Researcher: The target is a SPOR domain-containing protein from Desulfobacteria, possibly just one domain of it: MKIPCNHDKNLNNILQKRTNYYALIRGPSYGSLDFVDREEIRTAIREKLESHGIRFQEYTWVWDEDDRCLLLVGTFENEEEANQCIKRYESMGFKTCIKTSLSGSANI

The starting binder is this nanobody, numbered sequentially like the target: QVQLQESGGGLVQAGGSLRLSCAASGSNIRILDMGWYRQAPGKEREQVAGITNDGRTNYADSVKGRFTISRDNDTVYLQMNSLKPEDTAVYYCAADVVIRGSGGDFGAYWGQGTQVTVSS

Modeller: All structures and effects of sequence changes here are inferred from computational predictions, not measured.

Researcher: The first trial is F106L, in the binder's CDR3. Is it predicted to harm or help the complex?

Modeller: To harm it. F106 rests against the target's G27 and P28 and the helix residues A44 and I45, while its backbone hydrogen-bonds to target K48. Leucine keeps that bond and still meets P28 and I45, but loses G27 and A44. It seems to fit this largely nonpolar patch less completely. The starting design stays as the template, the best so far, on which each trial is built and judged.

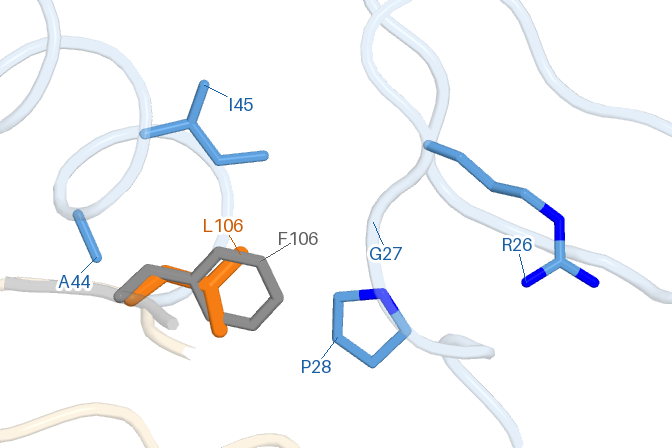
F106L beside target G27, P28, A44 and I45, with the old side chain gray, the new one orange and target residues blue. Dashes in these pictures mark polar contacts in a single prediction; a bond that most other predictions lack is treated as absent in the text.

Researcher: State whether R100K, also in CDR3, is favourable or unfavourable for predicted binding.

Modeller: Unfavourable. R100 lies against E40 on the target's helix and forms a salt bridge with it. Lysine carries the same charge but makes no lasting contact. Arginine's longer reach and broad guanidinium group probably matter here.

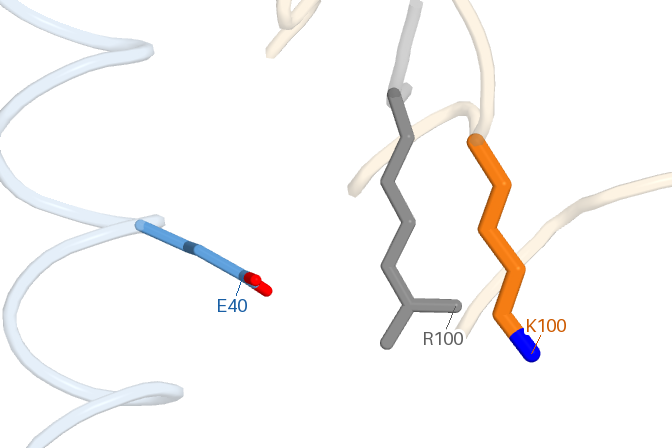
R100K beside target E40.

Researcher: Is F106D expected to be deleterious to binding?

Modeller: Yes, severely. The binder can no longer be placed reliably on the target, so there are no new contacts to read. A short, charged side chain would presumably cover little of target P28, A44 and I45, and burying a carboxylate there would be costly.

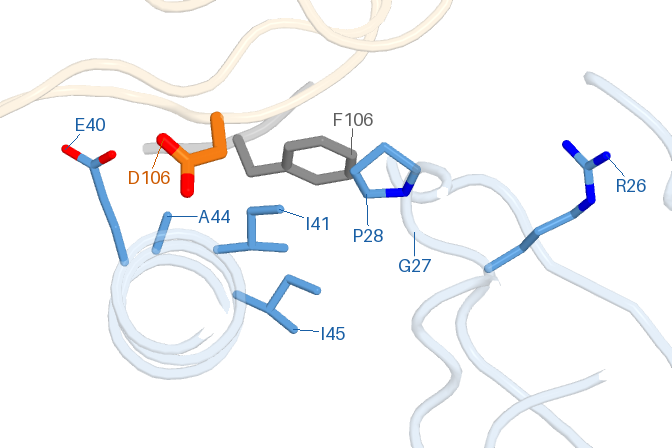
F106D laid onto the template's pose, near target P28, A44 and I45.

Researcher: Does D96Y, in CDR3, come out harmful or helpful in the model?

Modeller: Very harmful. D96 forms a salt bridge with K95 in a target loop. Tyrosine removes the negative charge and adds a large ring, and no convincing complex emerges. This trial alone cannot say which change matters more.

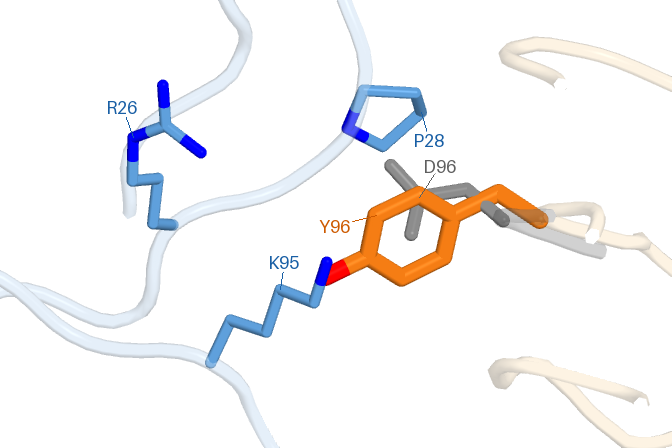
D96Y near target R26, P28 and K95.

Researcher: The next trial pairs F106W with G107Y in CDR3. Is the prediction favourable or unfavourable?

Modeller: Strongly unfavourable. In the template, F106 covers the patch around target P28 and I45, while G107 only grazes target K48 and G93. With both enlarged, the binder's position becomes uncertain. Crowding is plausible, but the pair does not tell us which replacement is responsible.

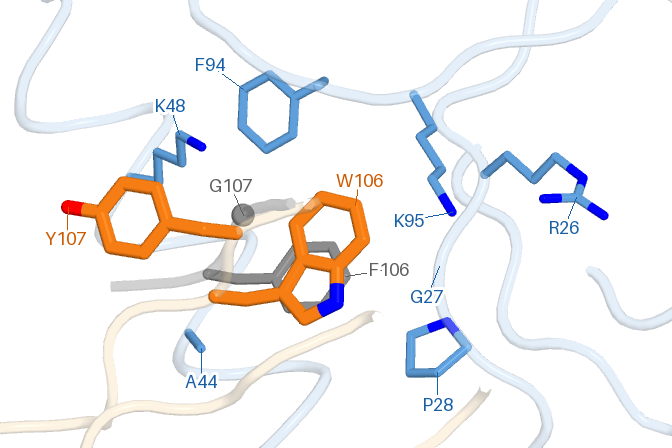
F106W and G107Y near target P28, A44, K48 and F94.

Researcher: Over in CDR1, is R30Q predicted to be deleterious?

Modeller: Yes. The binder's R30 makes salt bridges with D37 and E40, acidic residues on the target's helix. Glutamine only brushes those and target L33. It can donate hydrogen bonds but has no charge, which suggests this surface wants a positive partner.

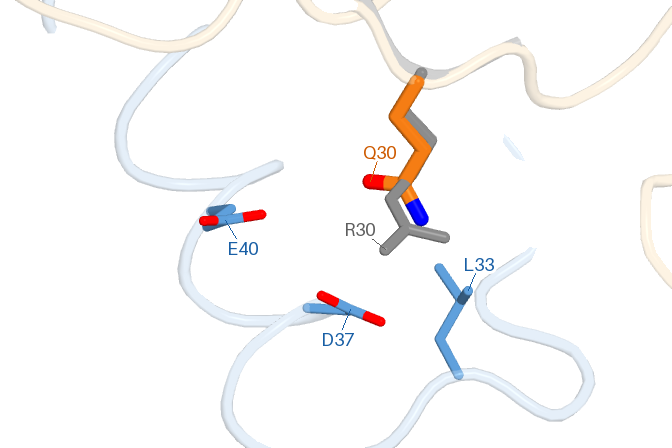
R30Q beside target L33, D37 and E40.

Researcher: Back in CDR3, should we expect R100N to harm or help?

Modeller: To harm. Short, neutral asparagine hardly reaches target E40, and the salt bridge is gone. Elsewhere, binder D96 and A108 gain contact with target P28 and K95 respectively, but binder V98 loses target I41 and A44, and binder D54 loses target G31. Taken with the lysine result, this points to a need for both arginine's charge and its shape.

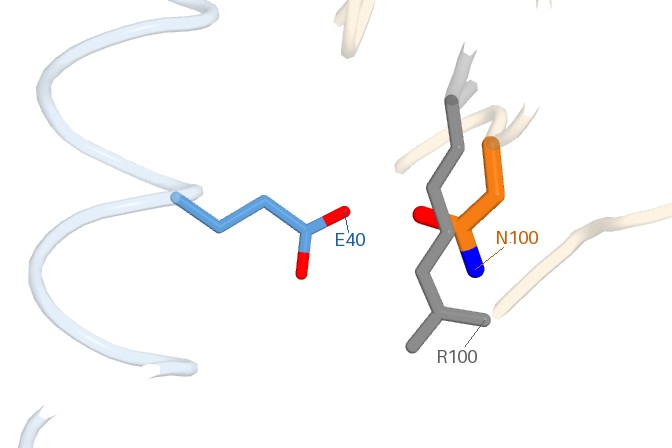
R100N beside target E40.

Researcher: Is F106W on its own favourable or unfavourable for modelled binding?

Modeller: Very unfavourable. Even without the neighbouring tyrosine, the model finds no dependable arrangement. Tryptophan is hydrophobic, but its double ring may be too large for the space phenylalanine occupies between target P28 and the helix.

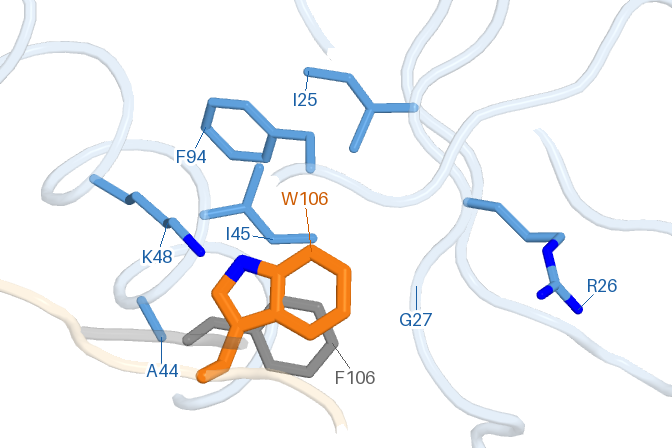
F106W near target G27, A44, I45 and K48.

Researcher: And is G107Y alone deleterious in the prediction?

Modeller: Yes, greatly, and again the binding geometry is unresolved. Either half of the earlier pair is therefore enough for a large setback. Glycine's faint contacts with target K48 and G93 do not explain it. There may be no room for a ring, or the loop may need a backbone shape that glycine adopts easily.

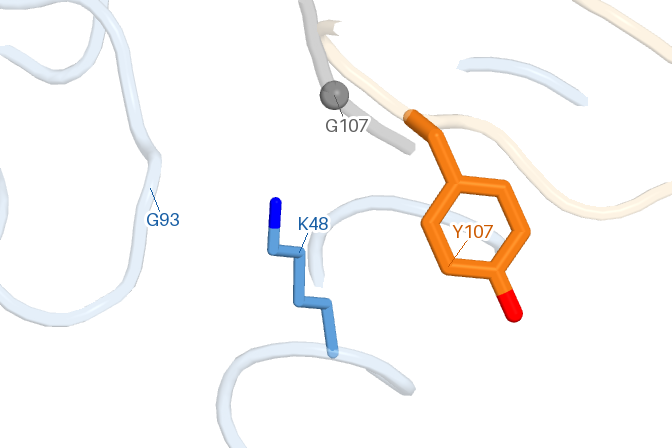
G107Y near target K48 and G93.

Researcher: Is D96W computed to harm or help the complex?

Modeller: To harm it considerably. Like tyrosine, tryptophan brings bulk and cannot form the salt bridge with target K95, and it too leaves no trustworthy model of the complex.

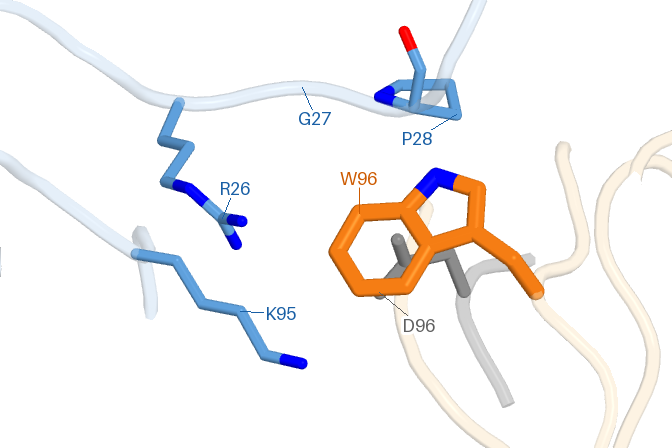
D96W near target R26, P28 and K95.

Researcher: State whether G103A, in CDR3, is predicted to be favourable or unfavourable.

Modeller: Neither; it looks neutral. G103 only skims target E47, and alanine has no persistent contact. The extra methyl group appears to be tolerated without contributing anything, so the template keeps glycine.

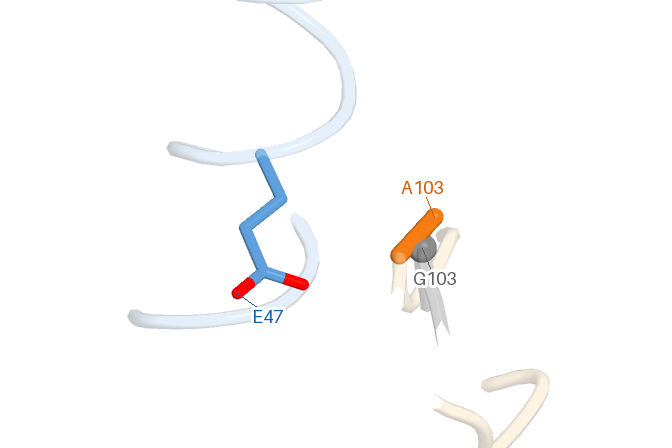
G103A near target E47.

Researcher: Does the model find D96G deleterious?

Modeller: Yes, severely, with no well-defined placement on the target. This is informative because glycine adds no bulk, so crowding cannot explain all the results at 96. Every replacement tried there removes the carboxylate, making the lost salt bridge to target K95 the likeliest shared cause.

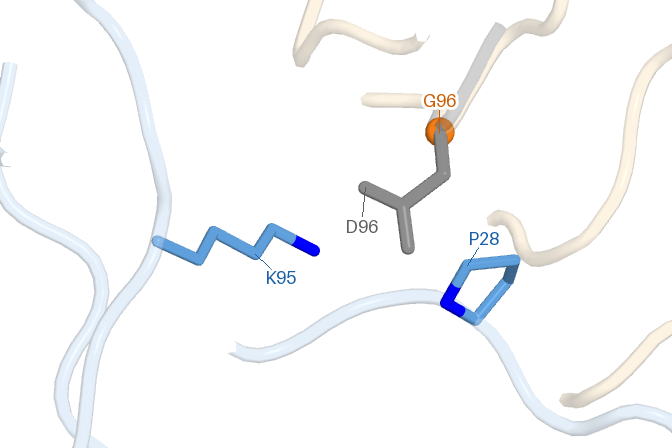
D96G laid onto the template's pose, near target P28 and K95.

Researcher: Is V98I, in CDR3, harmful or helpful to the predicted complex?

Modeller: Helpful. Isoleucine meets the same helix residues as valine, target E40, I41 and A44, and its extra carbon may fill that surface more snugly. The surroundings shift too. Binder D105 gains a salt bridge to target K48, and binder N53 now touches target L33. Meanwhile, binder R100 loses its packing against target E40 but keeps the salt bridge, G104 loses a backbone hydrogen bond to target E47, and F106 loses target G27. The benefit may partly come from this resettling. V98I goes into the template.

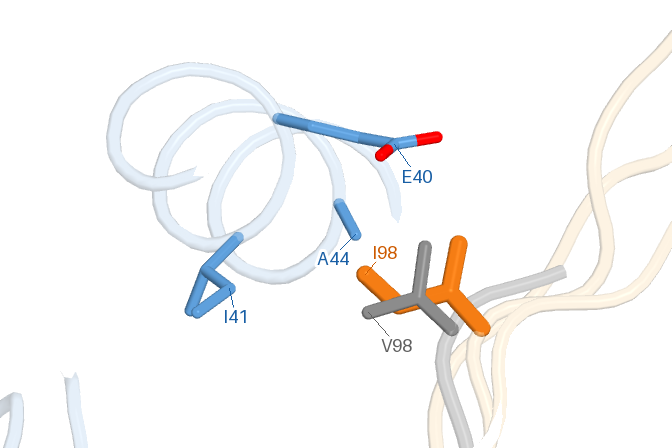
V98I against target E40, I41 and A44.

Researcher: On that template, is F106I expected to be favourable or unfavourable?

Modeller: Favourable. Isoleucine keeps phenylalanine's contacts with target P28, A44 and I45 and the backbone hydrogen bond to K48, and it also leans against K48. Binder D105 now packs against that lysine too, while binder D33 gains a hydrogen bond to target S29 and binder R56 loses one.

So position 106 does not need an aromatic ring. Isoleucine branches closer to the backbone than leucine and retains the A44 contact that leucine lost, suggesting that shape matters. Leucine was tried before V98I, though, so the comparison is imperfect. F106I is carried forward.

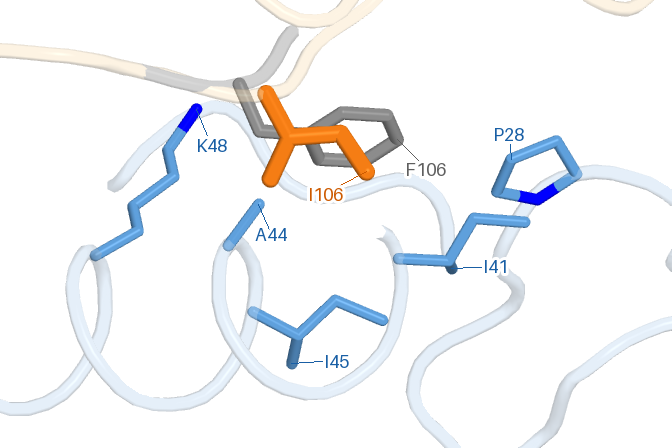
F106I against target P28, A44, I45 and K48.

Researcher: Are G104L and A108V together, both in CDR3, deleterious to predicted binding?

Modeller: No; they are advantageous. G104 has no stable contact in the current template, whereas leucine lies against T43 and A44 on the target's helix, and its backbone hydrogen-bonds to E47. A108 just brushes target K95, whereas valine packs against it. Binder D105 and I106 give up their packing against target K48. Both replacements add nonpolar contact where there was little, but neither is tested alone, so the credit belongs to the pair. Both join the template.

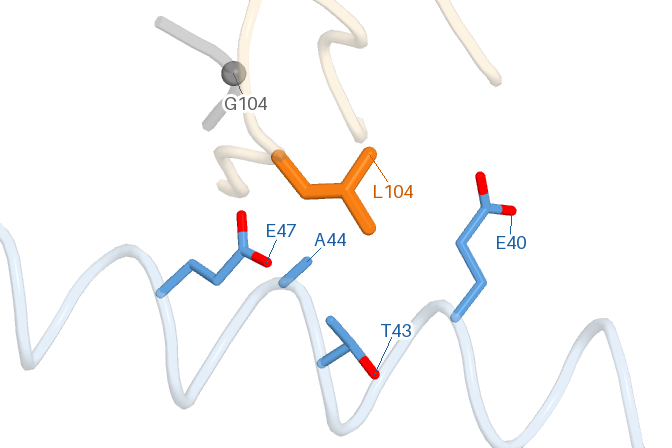
G104L beside target E40, T43, A44 and E47.

Researcher: Does D105G, between L104 and I106, harm or help the modelled complex?

Modeller: It harms it greatly. D105's salt bridge to target K48 disappears, and glycine makes no sustained contact. The neighbouring L104 also comes away from target T43 and A44, and at target S29 a hydrogen bond from binder D33 gives way to one from R56. Losing the charge pair while making the backbone more flexible probably unsettles this stretch of CDR3.

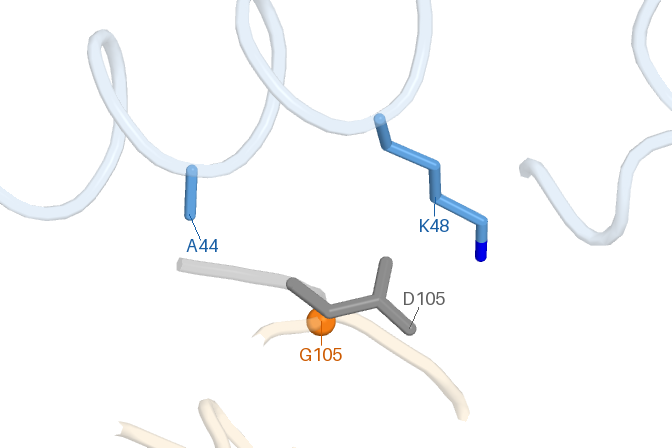
D105G near target A44 and K48.

Researcher: State whether the prediction for I106S is favourable or unfavourable.

Modeller: Strongly unfavourable, and the binder has no credible position on the target. Serine is small and polar, so it would be unlikely to cover target P28, A44 and I45 as isoleucine does. Along with aspartate, it supports the need for a well-fitting hydrophobic side chain here.

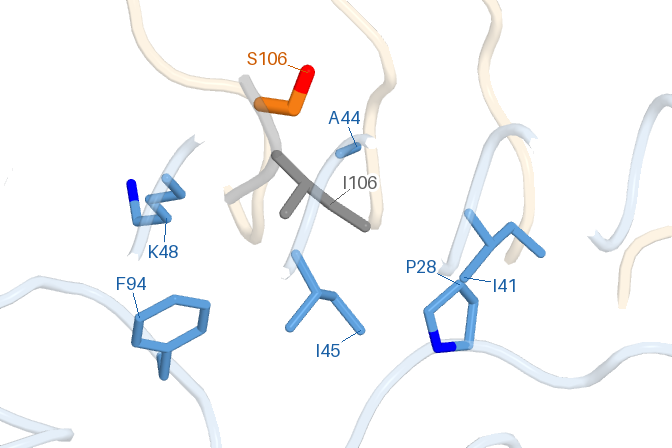
I106S laid onto the template's pose, near target P28, A44, I45 and K48.

Researcher: In CDR2, is D54Y expected to be deleterious?

Modeller: Yes, substantially. In the current template, D54 sits against the target loop at G31 and S32 and hydrogen-bonds to the backbone of S32. Tyrosine keeps only the G31 contact. Nearby, binder R56 trades a hydrogen bond to the backbone of target D66 for a salt bridge with that residue. A short hydrogen-bond acceptor seems to suit this loop better than a bulky ring, so D54 stays.

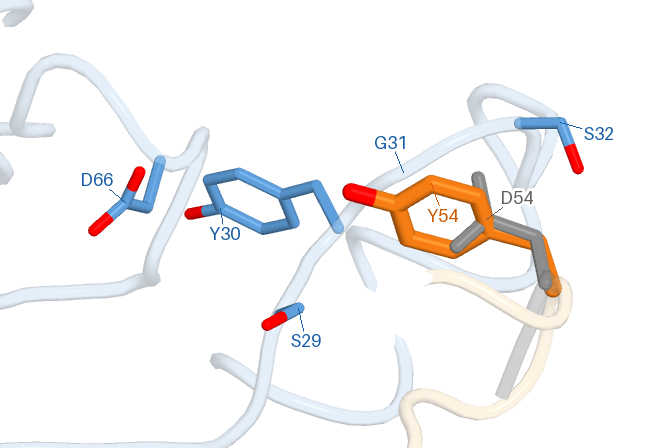
D54Y beside target S29, G31, S32 and D66.

Researcher: Which design is best overall?

Modeller: The one carrying V98I, G104L, F106I and A108V, all in CDR3. It is predicted to be far better than the starting design, and its interface is modelled with confidence.

Its sequence is: QVQLQESGGGLVQAGGSLRLSCAASGSNIRILDMGWYRQAPGKEREQVAGITNDGRTNYADSVKGRFTISRDNDTVYLQMNSLKPEDTAVYYCAADVIIRGSGLDIGVYWGQGTQVTVSS

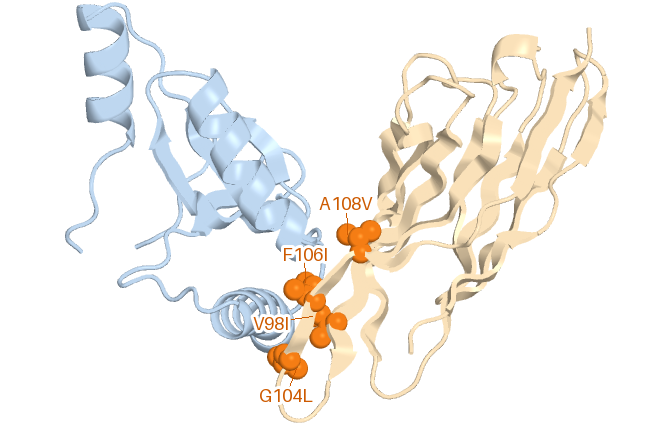
The whole final complex, with the target pale blue, the binder pale orange and the side chains that differ from the start as orange spheres.

Researcher: What does this target want from a binder?

Modeller: The predictions favour a closely fitted hydrophobic centre surrounded by matching charges. Binder I106 covers target P28, A44 and I45, with I98 alongside on the helix and L32 against target P28 and I41. L104 and V108, supported only as a pair, extend the packing to target T43 and K95.

Around that centre, the predictions favour arginines at binder 30 and 100 facing the target's acidic D37 and E40, and aspartates at 96 and 105 facing its K95 and K48. The target loop from S29 to S32 takes hydrogen bonds from binder D33, N53 and D54, though only D54 is tested.

They argue against removing those charges, or even substituting lysine at 100, and against large aromatics at 54, 96 and 107. At 106, avoid small polar or charged residues and oversized tryptophan, and do not assume leucine can stand in for isoleucine: the modelled fit appears to depend on shape as well as hydrophobicity.